The target was a toxin from Sphingomonadaceae, or possibly one domain of it. Its binding site spanned two helices, several strands and the adjoining loops, and the binder was a nanobody. All structures and effects on binding described here came from computational prediction, not from laboratory measurement.

Target sequence: MPKIRLTVAARQDLIAIQDHGLEYFGLEAVRVHMQGFERIFALLRTHPAAGEARPDYGDGIRAFSHRPHRVLYHVGEQTILILRILHSAMDAPSALGRRP

Starting nanobody: QVQLVESGGGLVQPGGSLRLSCAASGFLFDNDVINWVRQPPGKGLEWVSGILWKRNYTTYADSVEGRFTIIRDNDKKMVYLQMTSLKTEDTAVYYCAKDSYDYDGDLSGIKLSVSEGQGTQVTVSS

Here is the predicted structure of the unmutated complex.
């Protein structure tokens, strides 16, 4: 089974999600939402191709929904690299991995 | 193993431009991500931009989107950060770093950390 690795960007995204969730929705909602990410990461270890292919974000990029967010990731030989965790409203497609 | 060395920092006026360089020595895999991370005075680390070493994927923090461009030169083993429209809040030590965090099954207590380097100082001041 491949390892899950979190990029610096993905870690910053998760911190921001936690901070926003605490401010607007409270601790229990944040815990539930973060546990959802943990379940998704466990799923991706066993089913790396479970997410939708997203070539609009870049070559080899896939996305898995955890509303209102999406997990962008890349499947390597021995790693699943979590690239970003984005709010779906920020999901404008970008050729070659560039933002619009 | 890979070593990353930053350079190109300096003093620049608001609205100015500056290009940082990150020289890599050693080996990089196709899915390695090279990042720019910064530490403003008296604050914690803030991720700025990242690029996959051999894939067409770049990404930016909201605070620099549209102003900064990350560029890769695989032949020279270089990554650059082209900064334009600089603001005083861009003042920071800038670090170039490869991602190495292994997820252990628990997201509680997650925080930013990067390998220590000397960094390169960018100061945006009138």
């Amino acid at each position: 089974m491949p390892k899950i690795r979190l990029t610096v960007a993905a870690r910053q995204d998760l911190i921001a999600i936690q901070d926003h969730g605490l401010e607007y929705f409270g601790l229990e909602a944040v815990r539930v939402h973060m546990q959802g990410f943990e379940r998704i990461f466990a799923l991706l270890r066993t089913h790396p191709a479970a997410g939708e292919a997203r070539p609009d974000y870049g070559d080899g990029i896939r996305a898995f929904s955890h509303r209102p967010h999406r997990v962008l990731y890349h499947v390597g030989e021995q790693t699943i690299l979590i690239l970003r965790i984005l709010h779906s409203a920020m999901d404008a497609p970008s050729a070659l991995g560039r933002r619009p | 193993q890979v070593q990353l060395v930053e350079s190109g920092g300096g003093l620049v006026q608001p609205g100015g431009s500056l290009r940082l360089s990150c020289a890599a020595s050693g080996f990089l895999f196709d899915n390695d991500v090279i990042n720019w991370v910064r530490q403003p005075p008296g604050k914690g680390l803030e991720w700025v931009s990242g690029i996959l070493w051999k894939r067409n994927y770049t990404t930016y923090a909201d605070s620099v989107e549209g102003r900064f461009t990350i560029i890769r030169d695989n032949d020279k083993k270089m990554v650059y950060l082209q900064m334009t429209s600089l603001k005083t809040e861009d003042t920071a030590v800038y670090y170039c770093a490869k991602d190495s965090y292994d997820y252990d099954g628990d997201l509680s207590g997650i925080k930013l950390s990067v390998s220590e380097g000397q960094g390169t100082q960018v100061t945006v001041s009138s």

Residues are numbered sequentially along each chain, not by an antibody scheme, and every swap was made in the binder.

## Variant 1: D99T and L112Q

Relative to the starting design, D99T with L112Q gave an equivalent predicted binder. Asp99 had formed a salt bridge with target Arg11 and a hydrogen bond to the backbone of target Val8, while Leu112 lay against target Val8 and Gln12. Thr99 only grazed Val8, Gln112 found no lasting partner, and the binder shifted. The contacts did not explain why these losses cost so little. Neither swap was kept.

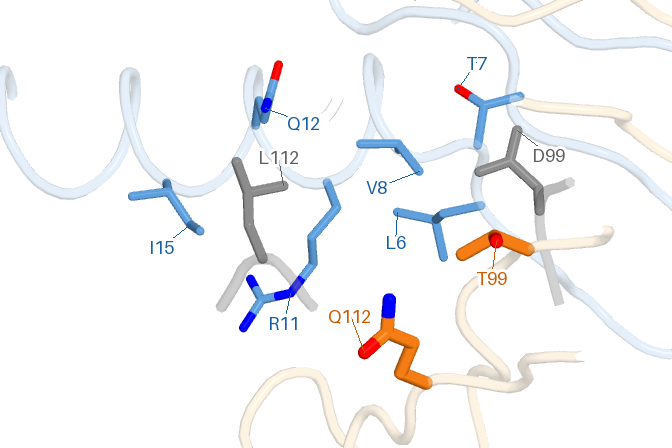
D99T and L112Q near target Val8, Arg11 and Gln12, with old side chains gray, new ones orange and target residues blue. These views use one predicted model apiece and draw its polar contacts as dashes; the discussion ignores those that don't recur across predictions.

## Variant 2: Y101E

Predicted affinity for the Y101E variant went up. Tyr101 had rested against target Leu6 and Arg11, sharing a backbone hydrogen bond with Leu6. Glu101 exchanged these contacts for a salt bridge with Arg11, while binder Asp99 lost its own bridge to that residue. In this background, position 101 may have been the better place from which to pair with the arginine. This became the best design so far.

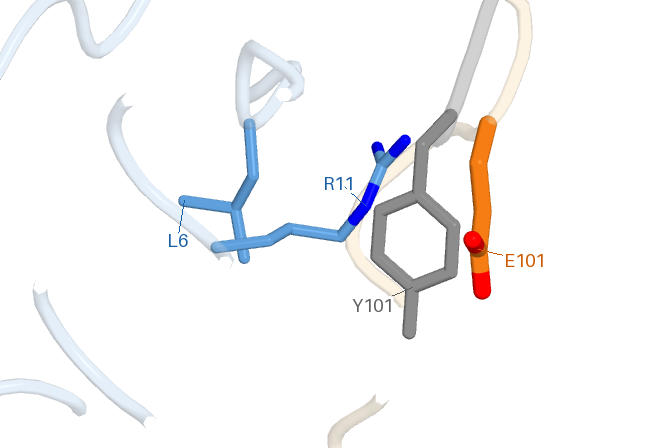
Y101E beside target Leu6 and Arg11.

## Variant 3: L107Y and K111H

With L107Y and K111H, modelled affinity was severely compromised. Leu107 had nestled among target Leu14, Met34, Glu38 and Phe41, a largely nonpolar patch between the helices. Tyr107 reached target Gln18 but lost Phe41 and Glu38, including a backbone hydrogen bond to the latter. Binder residue 111 hardly met the target in either form, so a poor fit of the larger ring was the likelier cause, though it was not isolated. Both swaps were discarded.

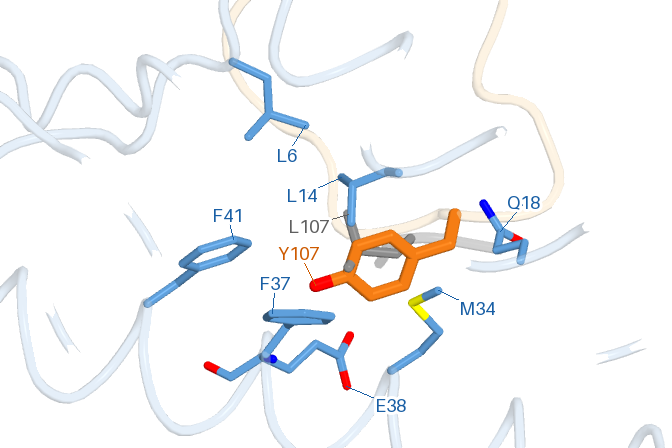
L107Y among target Leu14, Gln18, Met34, Glu38 and Phe41.

## Variant 4: E101W

Taken on its own, E101W appeared to disfavor binding in the model. Trp101 recovered the contacts that tyrosine had made with target Leu6 and Arg11, but gave up the salt bridge. Two aromatic residues had now trailed glutamate, suggesting that charge pairing was worth more than ring packing in this setting. Glu101 stayed.

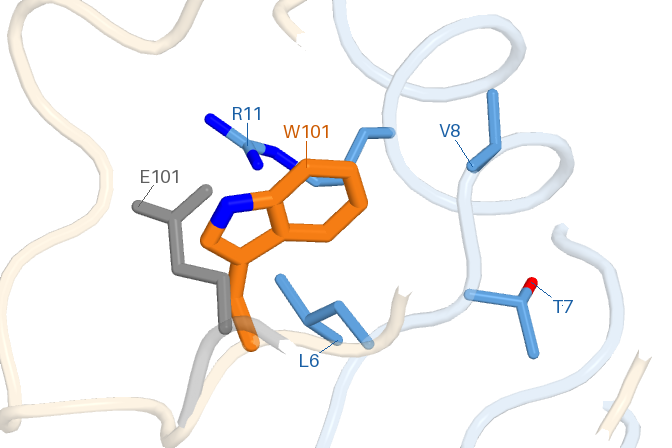
E101W beside target Leu6, Thr7, Val8 and Arg11.

## Variant 5: T59P and G105P

Had T59P and G105P been adopted, the target was expected to be held about equally tightly. Thr59 had hydrogen-bonded to target Arg84 and the backbones of target Ala95 and Leu96. Proline, lacking both a hydroxyl and a backbone amide hydrogen, retained only the packing against Leu96. Binder residue 105 still just brushed target Glu38. New hydrogen bonds elsewhere, to target Leu83 and Arg11, may have compensated. The pair was not retained.

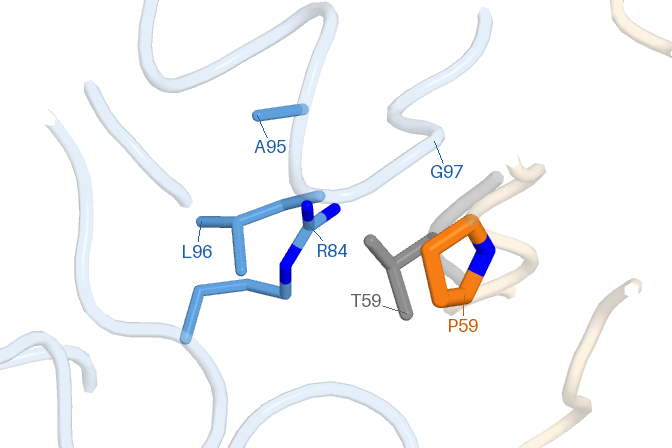
T59P near target Arg84, Ala95, Leu96 and Gly97.

## Variant 6: N35Y, D99V and L107E

Together, N35Y, D99V and L107E were predicted to leave the nanobody far less able to bind. Asn35 and Asp99 had both contacted target Val8, and Leu107 had occupied the patch between the helices. The variant could not be placed reliably on the target, so its contacts were unknown. A carboxylate in nonpolar surroundings beside target Glu38 was a plausible liability, as was crowding by Tyr35, but no swap could be singled out. All were dropped.

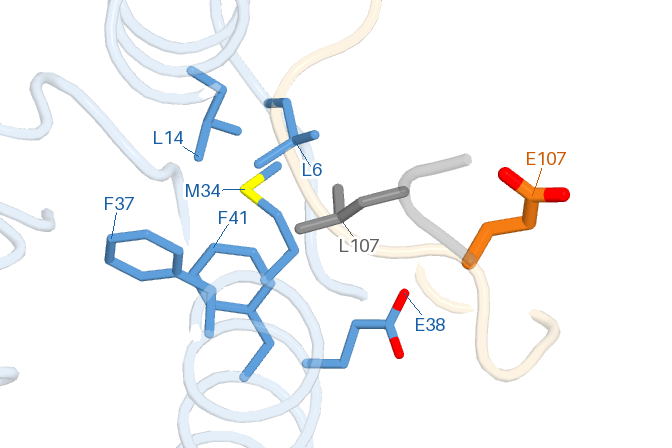
L107E, laid onto the earlier design's pose, near target Leu14, Met34, Glu38 and Phe41.

## Variant 7: I110Y

Relative to the best design so far, I110Y made a much poorer predicted binder. Ile110 had lain along a target helix at Arg11, Leu14 and Ile15. Tyr110 kept Arg11 and Ile15 but not Leu14, and neighboring binder Leu112 came away from target Arg11 and Gln12. The ring was probably too bulky for this stretch of the binder to settle against the helix. Ile110 remained.

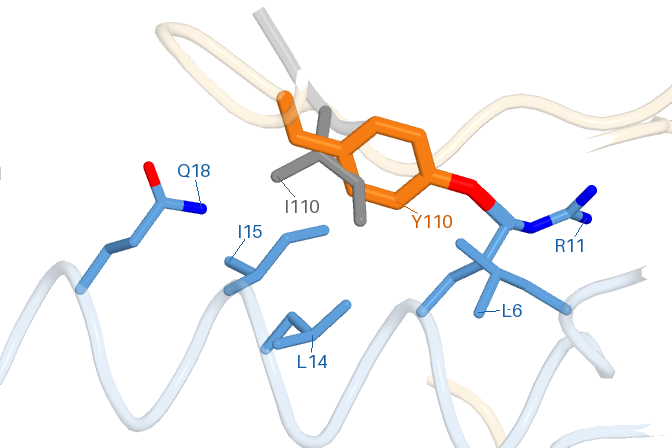
I110Y beside target Arg11, Leu14 and Ile15.

## Variant 8: D106K

Predicted affinity for the D106K variant stayed about the same. Asp106 had sat near the similarly negative target Glu38. Lysine removed that potential repulsion but only skimmed the glutamate, forming no salt bridge. Water may have screened the charges enough to make their sign unimportant. The swap was not carried forward.

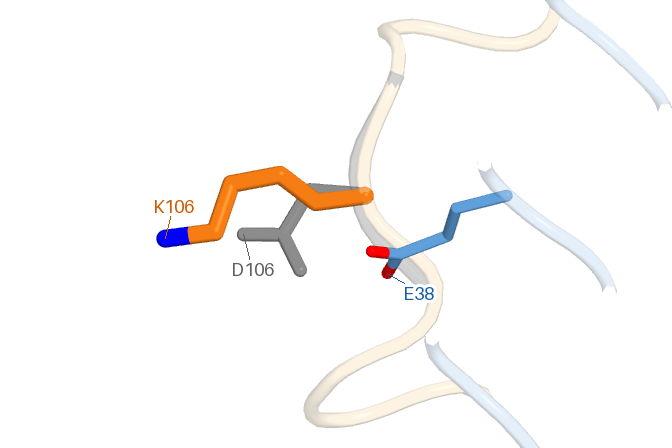
D106K beside target Glu38.

## Variant 9: N31E and D102I

With N31E and D102I, computed affinity improved. Asn31 had only marginal contacts in the preceding design, whereas Glu31 rested against target Gly76. Asp102 had formed salt bridges with target Lys3 and Arg5, and Ile102 packed against both residues instead. Lysine and arginine have long hydrocarbon stems, which can accommodate a nonpolar neighbor. This comparison could not divide the credit, and both swaps entered the best design so far.

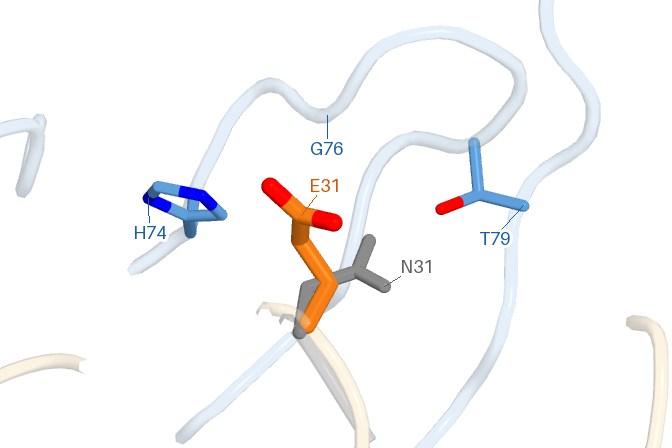
N31E near target His74, Gly76 and Thr79.

## Variant 10: I102D

By itself, the reversal I102D was predicted to disfavor binding. Asp102 restored the salt bridges with target Lys3 and Arg5 at the expense of the isoleucine's packing. Because binder Glu31 was unchanged, this isolated a preference for isoleucine at position 102. Covering the two stems may have yielded more than pairing charges that water could already stabilize. Ile102 was kept.

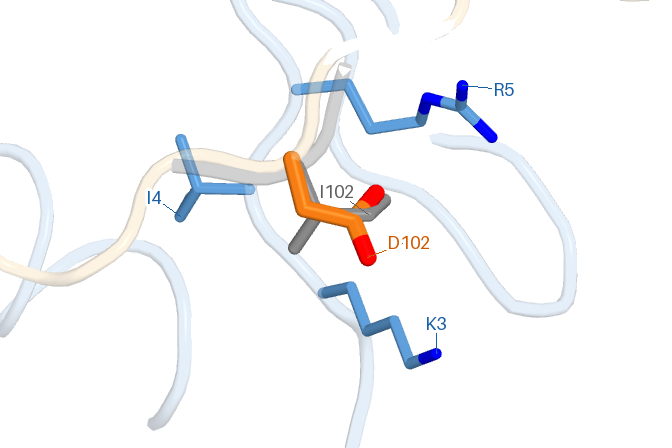
I102D beside target Lys3, Ile4 and Arg5.

## Variant 11: Y57F, S100E and E101Y

With Y57F, S100E and E101Y in place, the target was expected to be held more tightly. Phe57 lay against target Ile61 and Leu83 just as tyrosine had, so those contacts needed no hydroxyl. Ser100 had scarcely reached target Arg5, and Glu100 had no stable partner. Glu101 had by now lost its salt bridge, and Tyr101 regained the backbone hydrogen bond with target Leu6 and packing against Leu6 and Arg11.

The preference at position 101 may therefore have depended on its neighbors, with Glu100 perhaps preserving the loop's negative charge, but no swap was isolated. All three were carried forward.

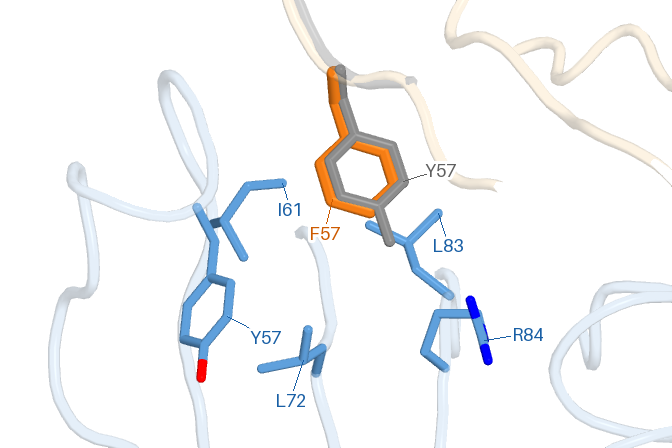
Binder Y57F near target Ile61, Leu72 and Leu83.

## Variant 12: T59Q, D99H and Y101M

In the model, T59Q, D99H and Y101M left the nanobody much less able to bind. Gln59 exchanged threonine's hold on target Arg84 for contacts with target Thr7, Ala9 and Leu83. His99 lost the aspartate's hydrogen bond to target Val8 and salt bridge with target Arg11. Met101 kept the backbone bond to target Leu6, but its packing moved from Leu6 to Val8. Binder Asn35 and Val37 also left Val8, suggesting a broad disturbance around that residue. The swaps were rejected.

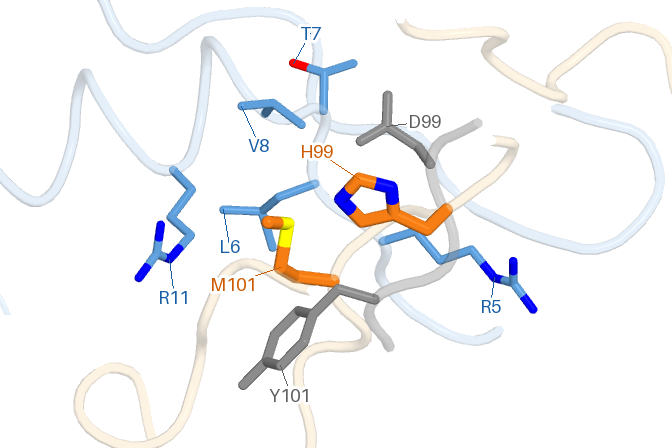
Y101M and D99H near target Leu6, Thr7, Val8 and Arg11.

## Variant 13: L52I, D99R and Y101F

Compared with the best design so far, L52I, D99R and Y101F produced a far poorer predicted binder. Ile52 made firmer contact with target Leu81, and Phe101 kept the backbone bond to target Leu6 while packing against target Val8 and Arg11. Arg99 touched Val8 but made neither of the aspartate's polar interactions. The binder shifted, and its Trp47 left target Gln12. A long, positive side chain near Arg11 may have displaced it, although the other swaps could have contributed. None was kept.

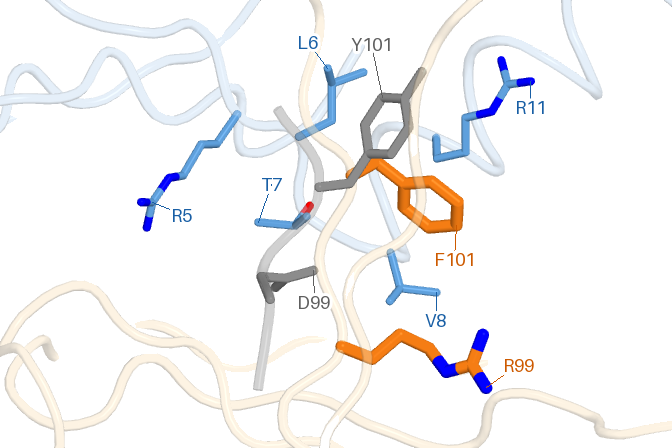
Y101F and D99R near target Leu6, Val8 and Arg11.

## Variant 14: R55L and L107I

Predicted affinity fell for the variant carrying R55L and L107I. Leu55 still met target His74, but lacked the arginine's hydrogen bond to it and salt bridge with target Asp59. Ile107 preserved most of leucine's contacts while trading target Phe41 for Phe37. Either the missing polar bonds or the altered branching could have been responsible, and both swaps were set aside.

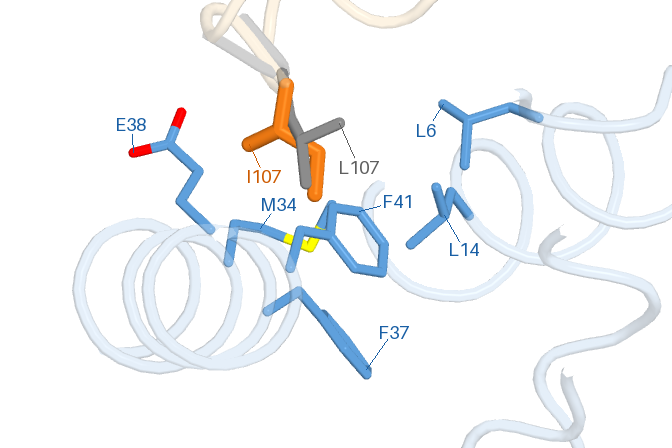
L107I among target Leu14, Met34, Phe37, Glu38 and Phe41.

## Variant 15: Y103N

With Y103N, computed affinity was heavily compromised. Tyr103 had shared a backbone hydrogen bond with target Ile4 and packed against target Ile4, Leu6 and Phe41. Asn103 held no persistent contact, even through its backbone. The large ring probably anchored the loop in this hydrophobic cluster, which a short, polar side chain could not do. Tyr103 was retained.

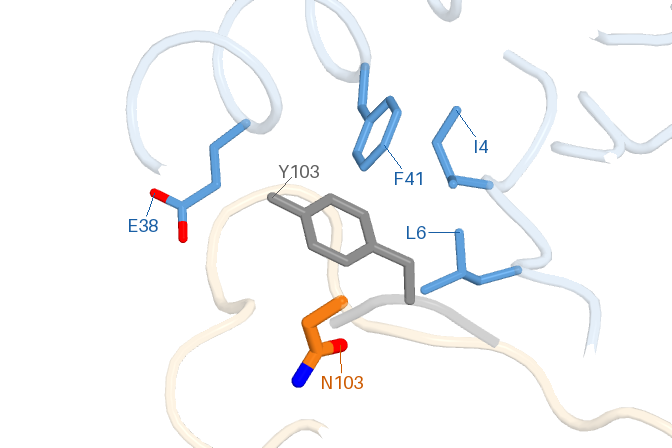
Y103N near target Ile4, Leu6 and Phe41.

## Variant 16: I110L

Taken alone, I110L appeared neutral for predicted binding. Ile110 now packed only against target Arg11, whereas Leu110 also reached target Leu14 and Ile15. Meanwhile, binder Asp99 lost its salt bridge with Arg11, possibly offsetting the added packing. The position seemed to tolerate an aliphatic residue of similar size, unlike tyrosine, but the swap was not adopted.

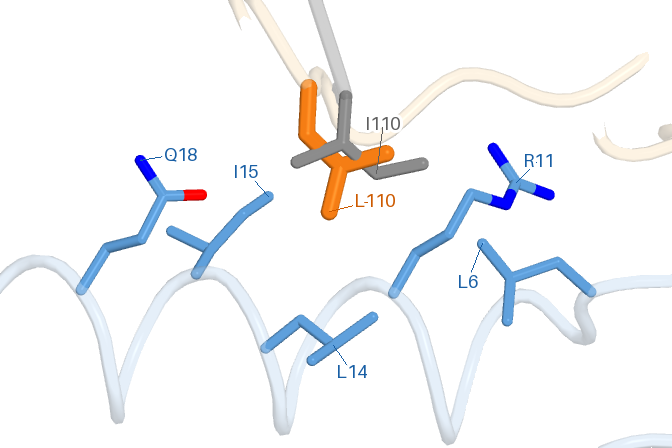
I110L beside target Arg11, Leu14 and Ile15.

## The resulting design

Variant 11 was the best overall and was predicted to bind far better than the starting design. It carried N31E, Y57F, S100E and D102I, with position 101 having returned to tyrosine.

Final nanobody: QVQLVESGGGLVQPGGSLRLSCAASGFLFDEDVINWVRQPPGKGLEWVSGILWKRNFTTYADSVEGRFTIIRDNDKKMVYLQMTSLKTEDTAVYYCAKDEYIYDGDLSGIKLSVSEGQGTQVTVSS

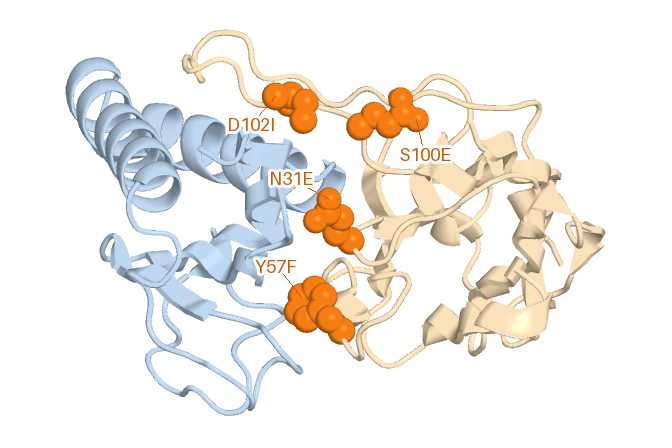
The whole final complex, with the target pale blue, the binder pale orange and side chains that differ from the start as orange spheres.

The predictions favored a binder whose long third loop presented well-fitted hydrophobic side chains. The clearest preferences were tyrosine at 103 against target Ile4, Leu6 and Phe41, isoleucine over aspartate at 102 against target Lys3 and Arg5, and isoleucine or leucine at 110. Combined swaps also pointed to leucine at 107 between the helices, an aromatic ring at 57 against target Ile61 and Leu83, and a small polar residue at 99 beside target Val8. Position 101 suited glutamate or tyrosine depending on context. Binder Trp47 contacted target Val8, Ala9, Gln12 and Arg84, but was never varied.

The predictions disfavored asparagine at 103, tyrosine at 110 and tryptophan in place of glutamate at 101. Less certainly, they argued against large residues at 99, aromatic or acidic ones at 107, and the loss of arginine at 55. Reversing the charge at 106 gained nothing, and overall the fit of nonpolar side chains seemed a better guide than the addition of salt bridges.